Our target is a Fur family transcriptional regulator, the ferric uptake regulator from Porphyromonas.

Here is the target sequence: MSINELEALFGQEGVRPTALRELIYTTLAQADEALSLGDIEVRLSTVDKSTISRTLHLLEGVGVIHRINDGTGAIKYAVSQIDAEEHNESPHAHFYCLRCGKTVCVEQTTLPSIELPEGFTPQVLDLIVQGVCPACNASKKK

And here is the starting minibinder: SLELRERTRRLIEEAKRFKKRLEDLRIKYKKRGNKKRLNEVKIAIAVMNNHISTLKNEELSESDLNIYEEAMKMTEQLIDELEKELQ

In silico complex, binder last:
Amino acid sequence: MSINELEALFGQEGVRPTALRELIYTTLAQADEALSLGDIEVRLSTVDKSTISRTLHLLEGVGVIHRINDGTGAIKYAVSQIDAEEHNESPHAHFYCLRCGKTVCVEQTTLPSIELPEGFTPQVLDLIVQGVCPACNASKKK
Amino acid sequence: SLELRERTRRLIEEAKRFKKRLEDLRIKYKKRGNKKRLNEVKIAIAVMNNHISTLKNEELSESDLNIYEEAMKMTEQLIDELEKELQ
């Protein structure tokens, strides 16, 4: 996607939503983990919860972020790879650390093949891996 | 008010400075073939262009300016991180 296309995408719906879209997008892009709505609200002091929720819906709808269900009961969000659309890319995996509670996107993962009965047409494969992340392993106990 | 106009002018100048730094980063990450960072930088450039246009053409309230100031702070943190990575 070109810079001009991105400008049009972020500039939609008038002037003030542009700052909000950038603020929320940058918050997600700089995080070392996927963030829930509540996580974003804690990090942003000037934006109320309903505004964050509506902006997340918009950003997801245009494809610059995606939703993650990591099994914790809260939906989390992370930035998407913008220039991966030309190949029929496999769905990416997510990792939930049982020690620190962080969820991350695992971009260099070979996903398993799944055989389905005749008549099923798969459209999305989501893989969640739970375990202990590298940071928690580095501090692991005996 | 005069205070709001001055804050707006500072934000425009800051956005222009950030855009220069982001353009330098874009060139460096393109040379390295780092597609993830290149995309992050391209998005930030597009957002700075929209911020400059908005700040120049609209009268913004104090609450709007607070949002823009927070956005600039986050953008600076991104730029600092990326410049440090390339050290």

All the structures here are computed rather than measured, so every effect on binding is a prediction.

Round one changes the binder's third helix with D64->Y, replacing a small acid with an aromatic ring. The starting design has no reliable placement on the target, so we cannot say what D64 touches. The change is disfavored by the calculation. The variant's placement is also uncertain, which leaves no contacts to explain the result.

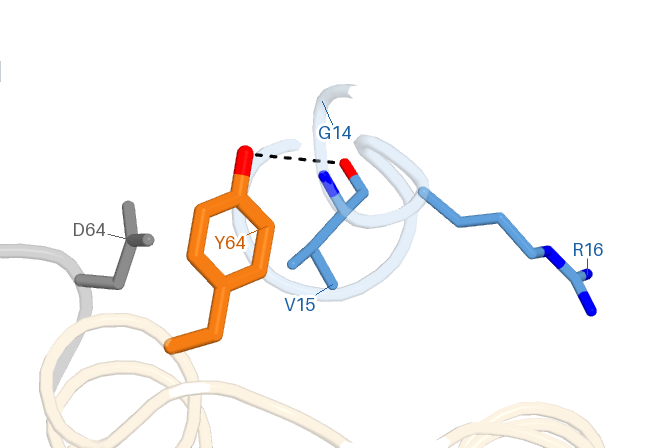
D64->Y is shown near target G14, V15 and R16, with the old side chain in gray, the new one in orange and target residues in blue. Only one of the repeated predictions is pictured each time, with dashes for its possible hydrogen bonds; the text goes by what most predictions agree on, which may be fewer bonds.

Round two returns to the starting sequence and makes N49->F in the second helix, where the asparagine has no assignable partner. This is a predicted loss. Phenylalanine offers more hydrophobic surface, but the model still finds no definite way to dock the binder.

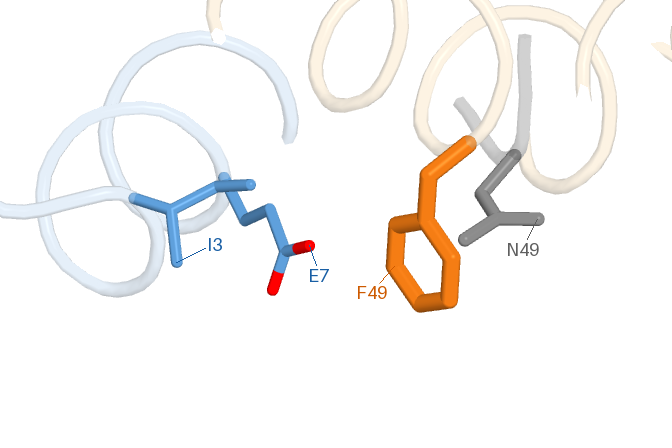
N49->F is shown with target I3 and E7.

In round three, L78->D puts a charge in place of a third-helix leucine whose contacts are likewise unknown. The change is predicted to be damaging, and the docking stays unresolved. Aspartate is a poorer helix former than leucine, which may contribute.

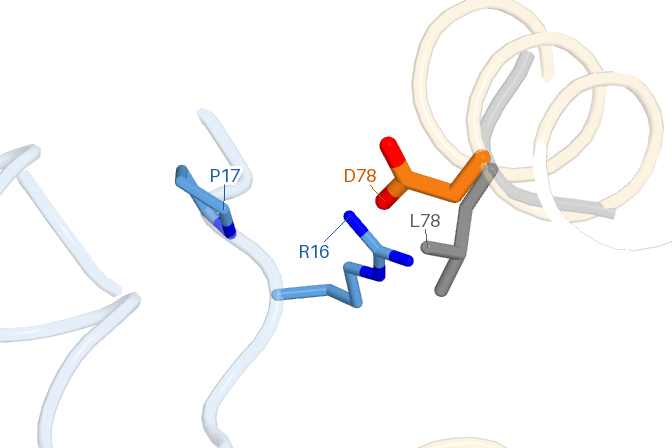
L78->D appears with target R16 and P17, the old binder superimposed on the variant's pose.

Round four takes us to a binder loop with S61->Y, again with no known partners for the old residue. The calculation disfavors it. No trustworthy complex emerges, so the cause remains open.

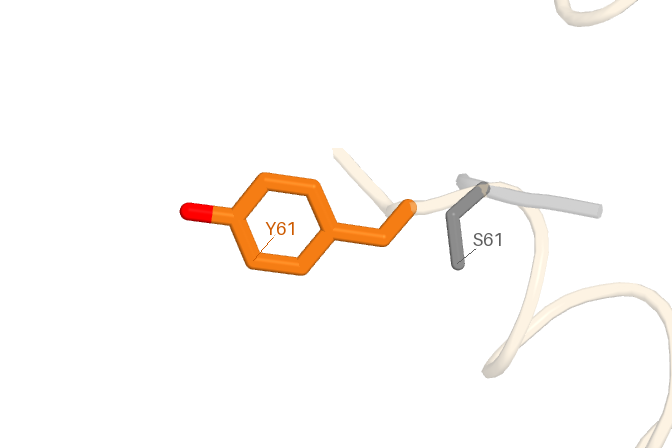
S61->Y is shown with no target residue near enough to draw.

Round five pairs K36->Q in the second helix with Y68->E in the third; neither old residue has contacts we can trust. Together they give a predicted loss. The binder is now more negative and still unplaced, and we cannot separate the effects of the two changes.

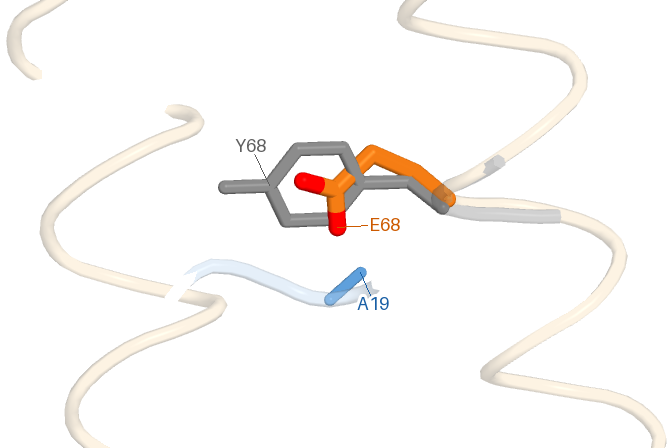
Y68->E appears beside target A19, with the old binder overlaid on the new pose.

Round six is V47->I, adding one methylene group to a second-helix valine with no established contacts. The change is favored by the calculation. The binder now has a credible pose, with I47 lying against target E22. Perhaps the longer side chain fills space that valine leaves open. We carry this variant forward as the parent sequence, the best so far and the basis for comparison.

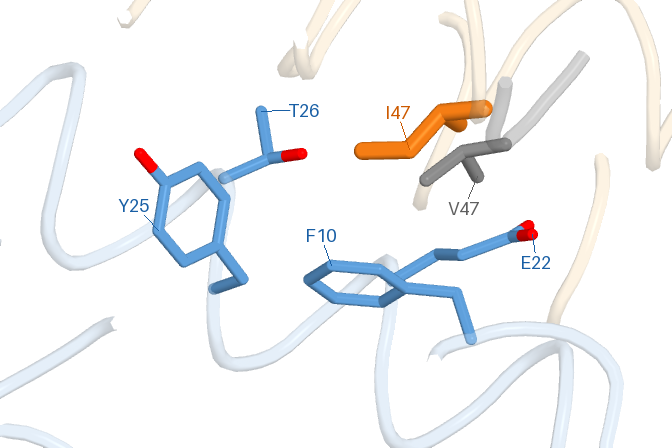
V47->I is shown among target F10, E22, Y25 and T26.

Round seven makes I67->Y in the third helix, where the isoleucine nestles against target R16, A19 and L20. The predicted loss is large. The binder no longer docks convincingly, plausibly because a long ring with a polar tip cannot fit where a compact aliphatic group sits.

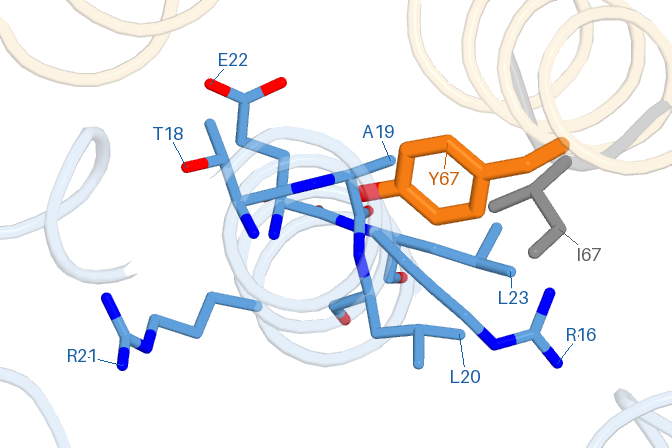
I67->Y is overlaid on the parent's pose, near target residues including R16, A19, L20 and L23.

For round eight, consider N50->K in the second helix. The asparagine rests against target E7 and hydrogen bonds to its backbone. The calculation strongly disfavors lysine, and the pose becomes uncertain. A positive charge near glutamate sounds attractive, but a backbone hydrogen bond requires the right reach and direction, which the short amide probably supplies better.

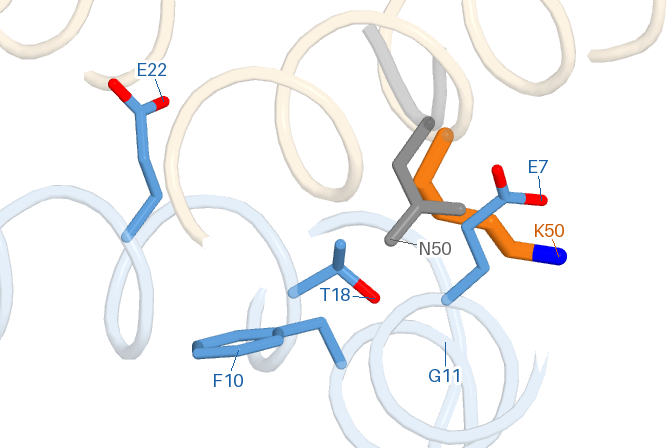
N50->K is shown with target E7, F10, G11, T18 and E22.

Round nine is T75->W, at a third-helix threonine that only grazes target T26. This is predicted to be severely damaging. With no dependable pose, we have no new contacts to inspect, but there may be too little room for an indole ring.

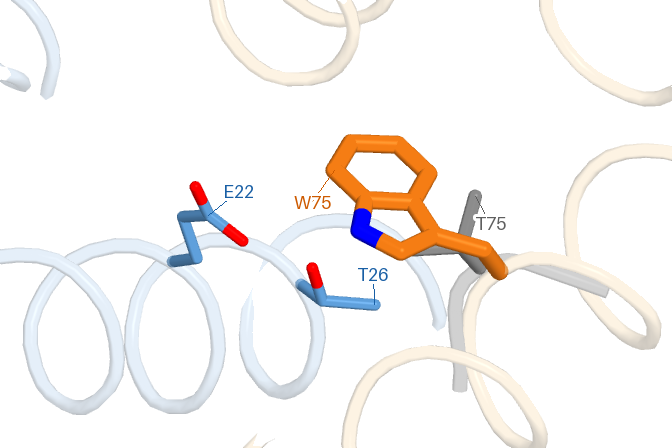
T75->W is shown beside target E22 and T26.

Round ten combines N39->S in the second helix with L78->Y in the third. The asparagine touches target I82, and the leucine touches target Q30. The modelled interface improves, and both changes enter the parent sequence.

Binder S39 now meets target Q81 and hydrogen bonds to the backbone of I82, while binder Y78 spreads across target T26, A29 and Q30. Elsewhere, binder I43 reaches target V64, binder H51 reaches target T18, and binder D64 forms a salt bridge with target R16. A small hydroxyl side chain may let the helix approach the target loop more closely, though this round cannot credit either change alone.

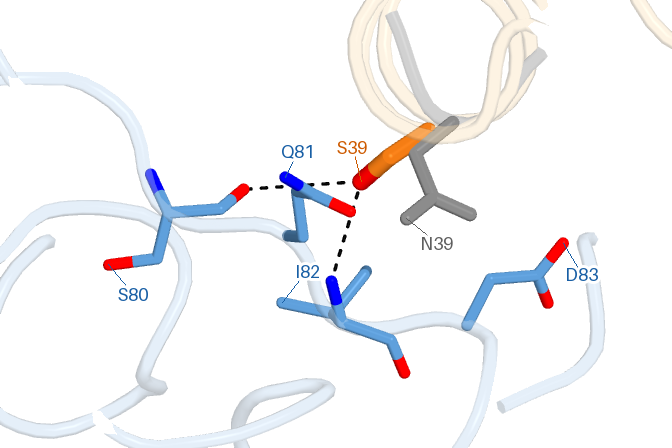
N39->S is shown with target S80, Q81, I82 and D83.

Round eleven tries Q77->E, at a third-helix glutamine in faint contact with target Q30. The result is a large predicted loss. Glutamate brushes Q30 just as lightly, so the contacts do not explain it; the added negative charge is one possible cause.

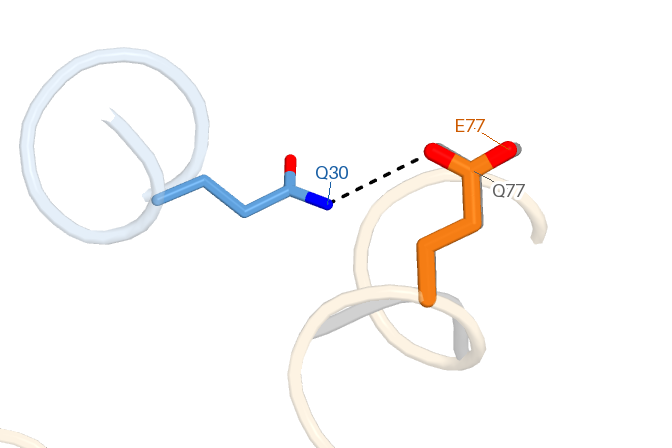
Q77->E is shown next to target Q30.

In round twelve we have D64->E. The binder's aspartate lies against target V15 and makes that salt bridge to R16. The modelled interface deteriorates sharply. Glutamate only skims R16, without the salt bridge or the V15 contact. Since the charge is unchanged, the extra length probably puts the carboxylate out of position.

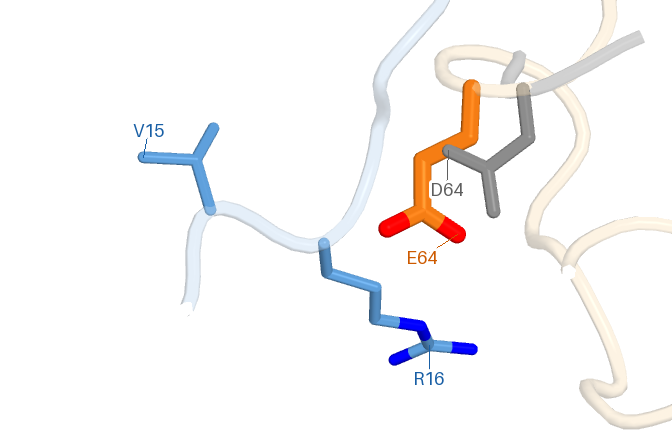
D64->E is shown with target V15 and R16.

Round thirteen makes two third-helix changes, I67->W and Q77->N. The isoleucine sits against target R16, A19 and L20, and the glutamine just reaches target Q30. The pair is strongly disfavored by the calculation, and the binder loses its defined placement. The earlier tyrosine result casts suspicion on bulk at position 67, but either change could contribute.

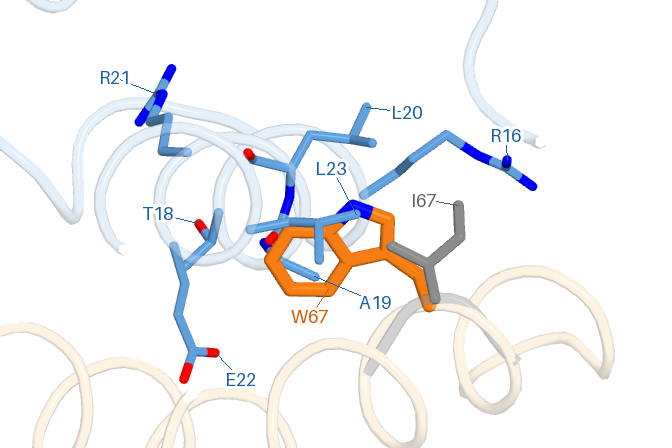
I67->W, from the paired variant, is laid onto the parent's pose near target R16, A19, L20 and their neighbors.

Round fourteen takes I67->W alone, at the same patch of target R16, A19 and L20. The predicted loss is again large, and the docking is again unresolved. So tryptophan is sufficient for the effect, while Q77->N by itself remains untested. Both aromatic replacements point to a site with little spare room.

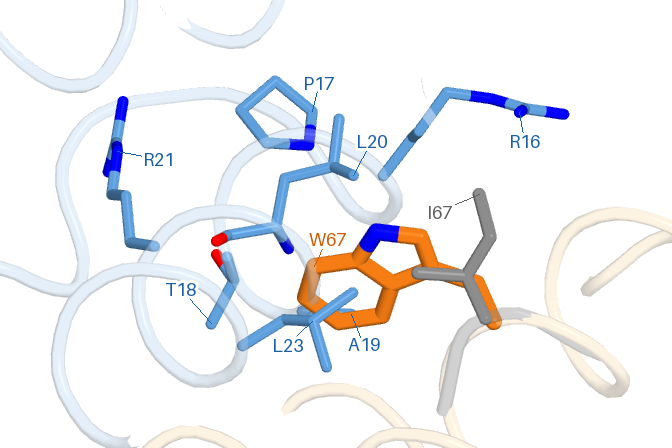
I67->W alone is laid onto the parent's pose, with target R16, A19, L20 and L23 among the residues drawn.

Round fifteen reverses a charge with E81->K, toward the end of the third helix. The glutamate contacts target Q30 and hydrogen bonds to it. The change is predicted to be advantageous, and it joins the parent sequence. Lysine hydrogen bonds to the backbone of Q30, and binder I47 picks up target Y25. Backbone carbonyls are often exposed where a helix ends, as the target's does here, which may suit a flexible, positively charged donor.

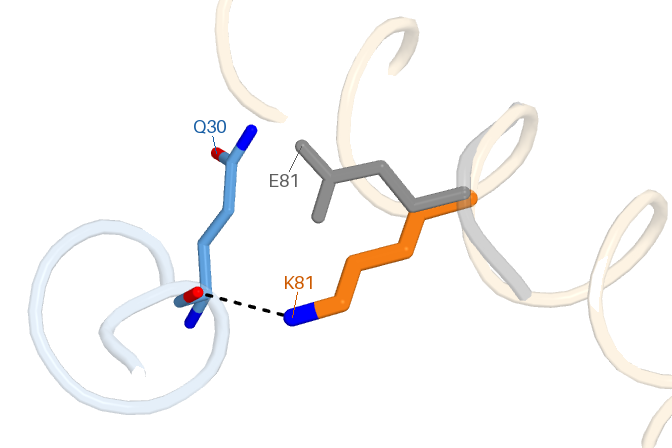
E81->K is shown beside target Q30.

Round sixteen is Y78->L, restoring the starting residue where the binder's tyrosine currently touches target T26 and A29. This is a predicted gain, so the parent sequence takes the leucine. L78 fits against target A29 and Q30. Binder K36 gains a salt bridge to target E107, binder N50 a hydrogen bond to target E22, and binder M74 a contact with target Q30. In exchange, binder I47 leaves target F10 and Y25, and binder L60 leaves target V15.

The smaller side chain may let the helices settle differently. The result also suggests that serine drove the gain in round ten, although K81 has arrived since then, so the comparison is imperfect.

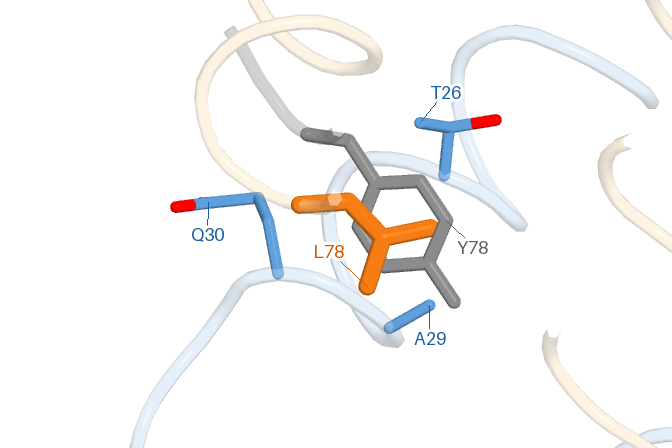
Y78->L is shown with target T26, A29 and Q30.

Round seventeen makes T75->F, where the binder's threonine still has only a glancing contact with target T26. The modelled interface deteriorates greatly. Phenylalanine does press against T26, and binder I47 and L60 regain target F10 and V15, respectively. However, binder M74 loses target T27, and binder Q77 loses target Q30. As may be true of tryptophan here, the ring seems to act as a wedge, displacing its neighbors from the target.

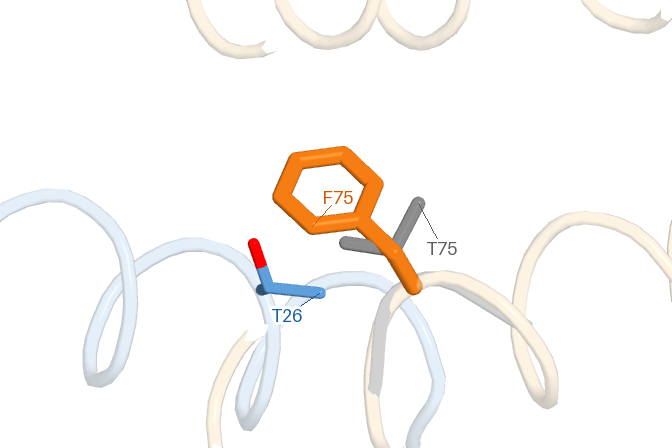
T75->F is shown next to target T26.

Round eighteen is I45->W, at a second-helix isoleucine that leans on target I3. The calculation disfavors it. Tryptophan finds no consistent partner, binder K42 loses both target I3 and its hydrogen bond to the M1 backbone, and binder A46 loses target E7. New contacts form between binder K35 and target Q81, and from binder I47 and N50 to target F10. These apparently do not make up for disturbing the fit at the target's N-terminus.

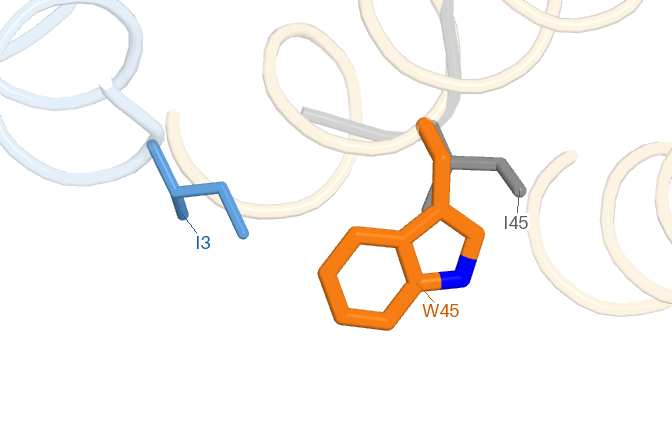
I45->W is shown beside target I3.

The best design overall is therefore the one from round sixteen. It carries N39->S, V47->I and E81->K, has a confidently modelled interface, and is strongly favored over the start.

Here is its sequence: SLELRERTRRLIEEAKRFKKRLEDLRIKYKKRGNKKRLSEVKIAIAIMNNHISTLKNEELSESDLNIYEEAMKMTEQLIDKLEKELQ

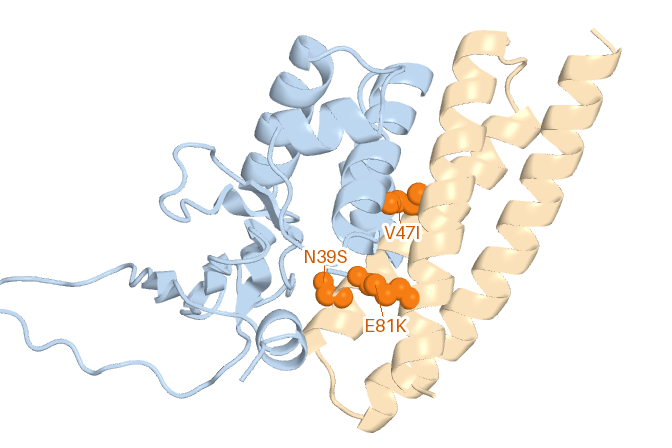
The whole final complex shows the target in pale blue and the binder in pale orange, with side chains that differ from the start as orange spheres.

So what does this target want? The predictions favor two helices with modestly sized hydrophobic side chains, bordered by well-placed polar groups. On the binder's second helix, I43 meets target L6, F10, Y25, V64 and I82, supported by isoleucines at 45 and 47, against target I3 and E22. On the third helix, I67 fits target R16, A19 and L20, while binder M74 and L78 cover the target stretch from T26 to Q30.

Among the polar positions, the predictions favor a short amide at binder 50 for target E7 and E22, a short acid at 64 for target R16, and lysine at 81, which in the final model hydrogen bonds to the backbone of target A29 and A31. Serine at binder 39 appears to suit the backbone of target I82, and binder K36 pairs with target E107.

What the predictions advise against is aromatic bulk at binder 45 and especially at 67 and 75, lysine at 50, and glutamate at 64 or 77. In these models, the size and reach of a side chain matter even when its charge or hydrophobicity already looks like a match.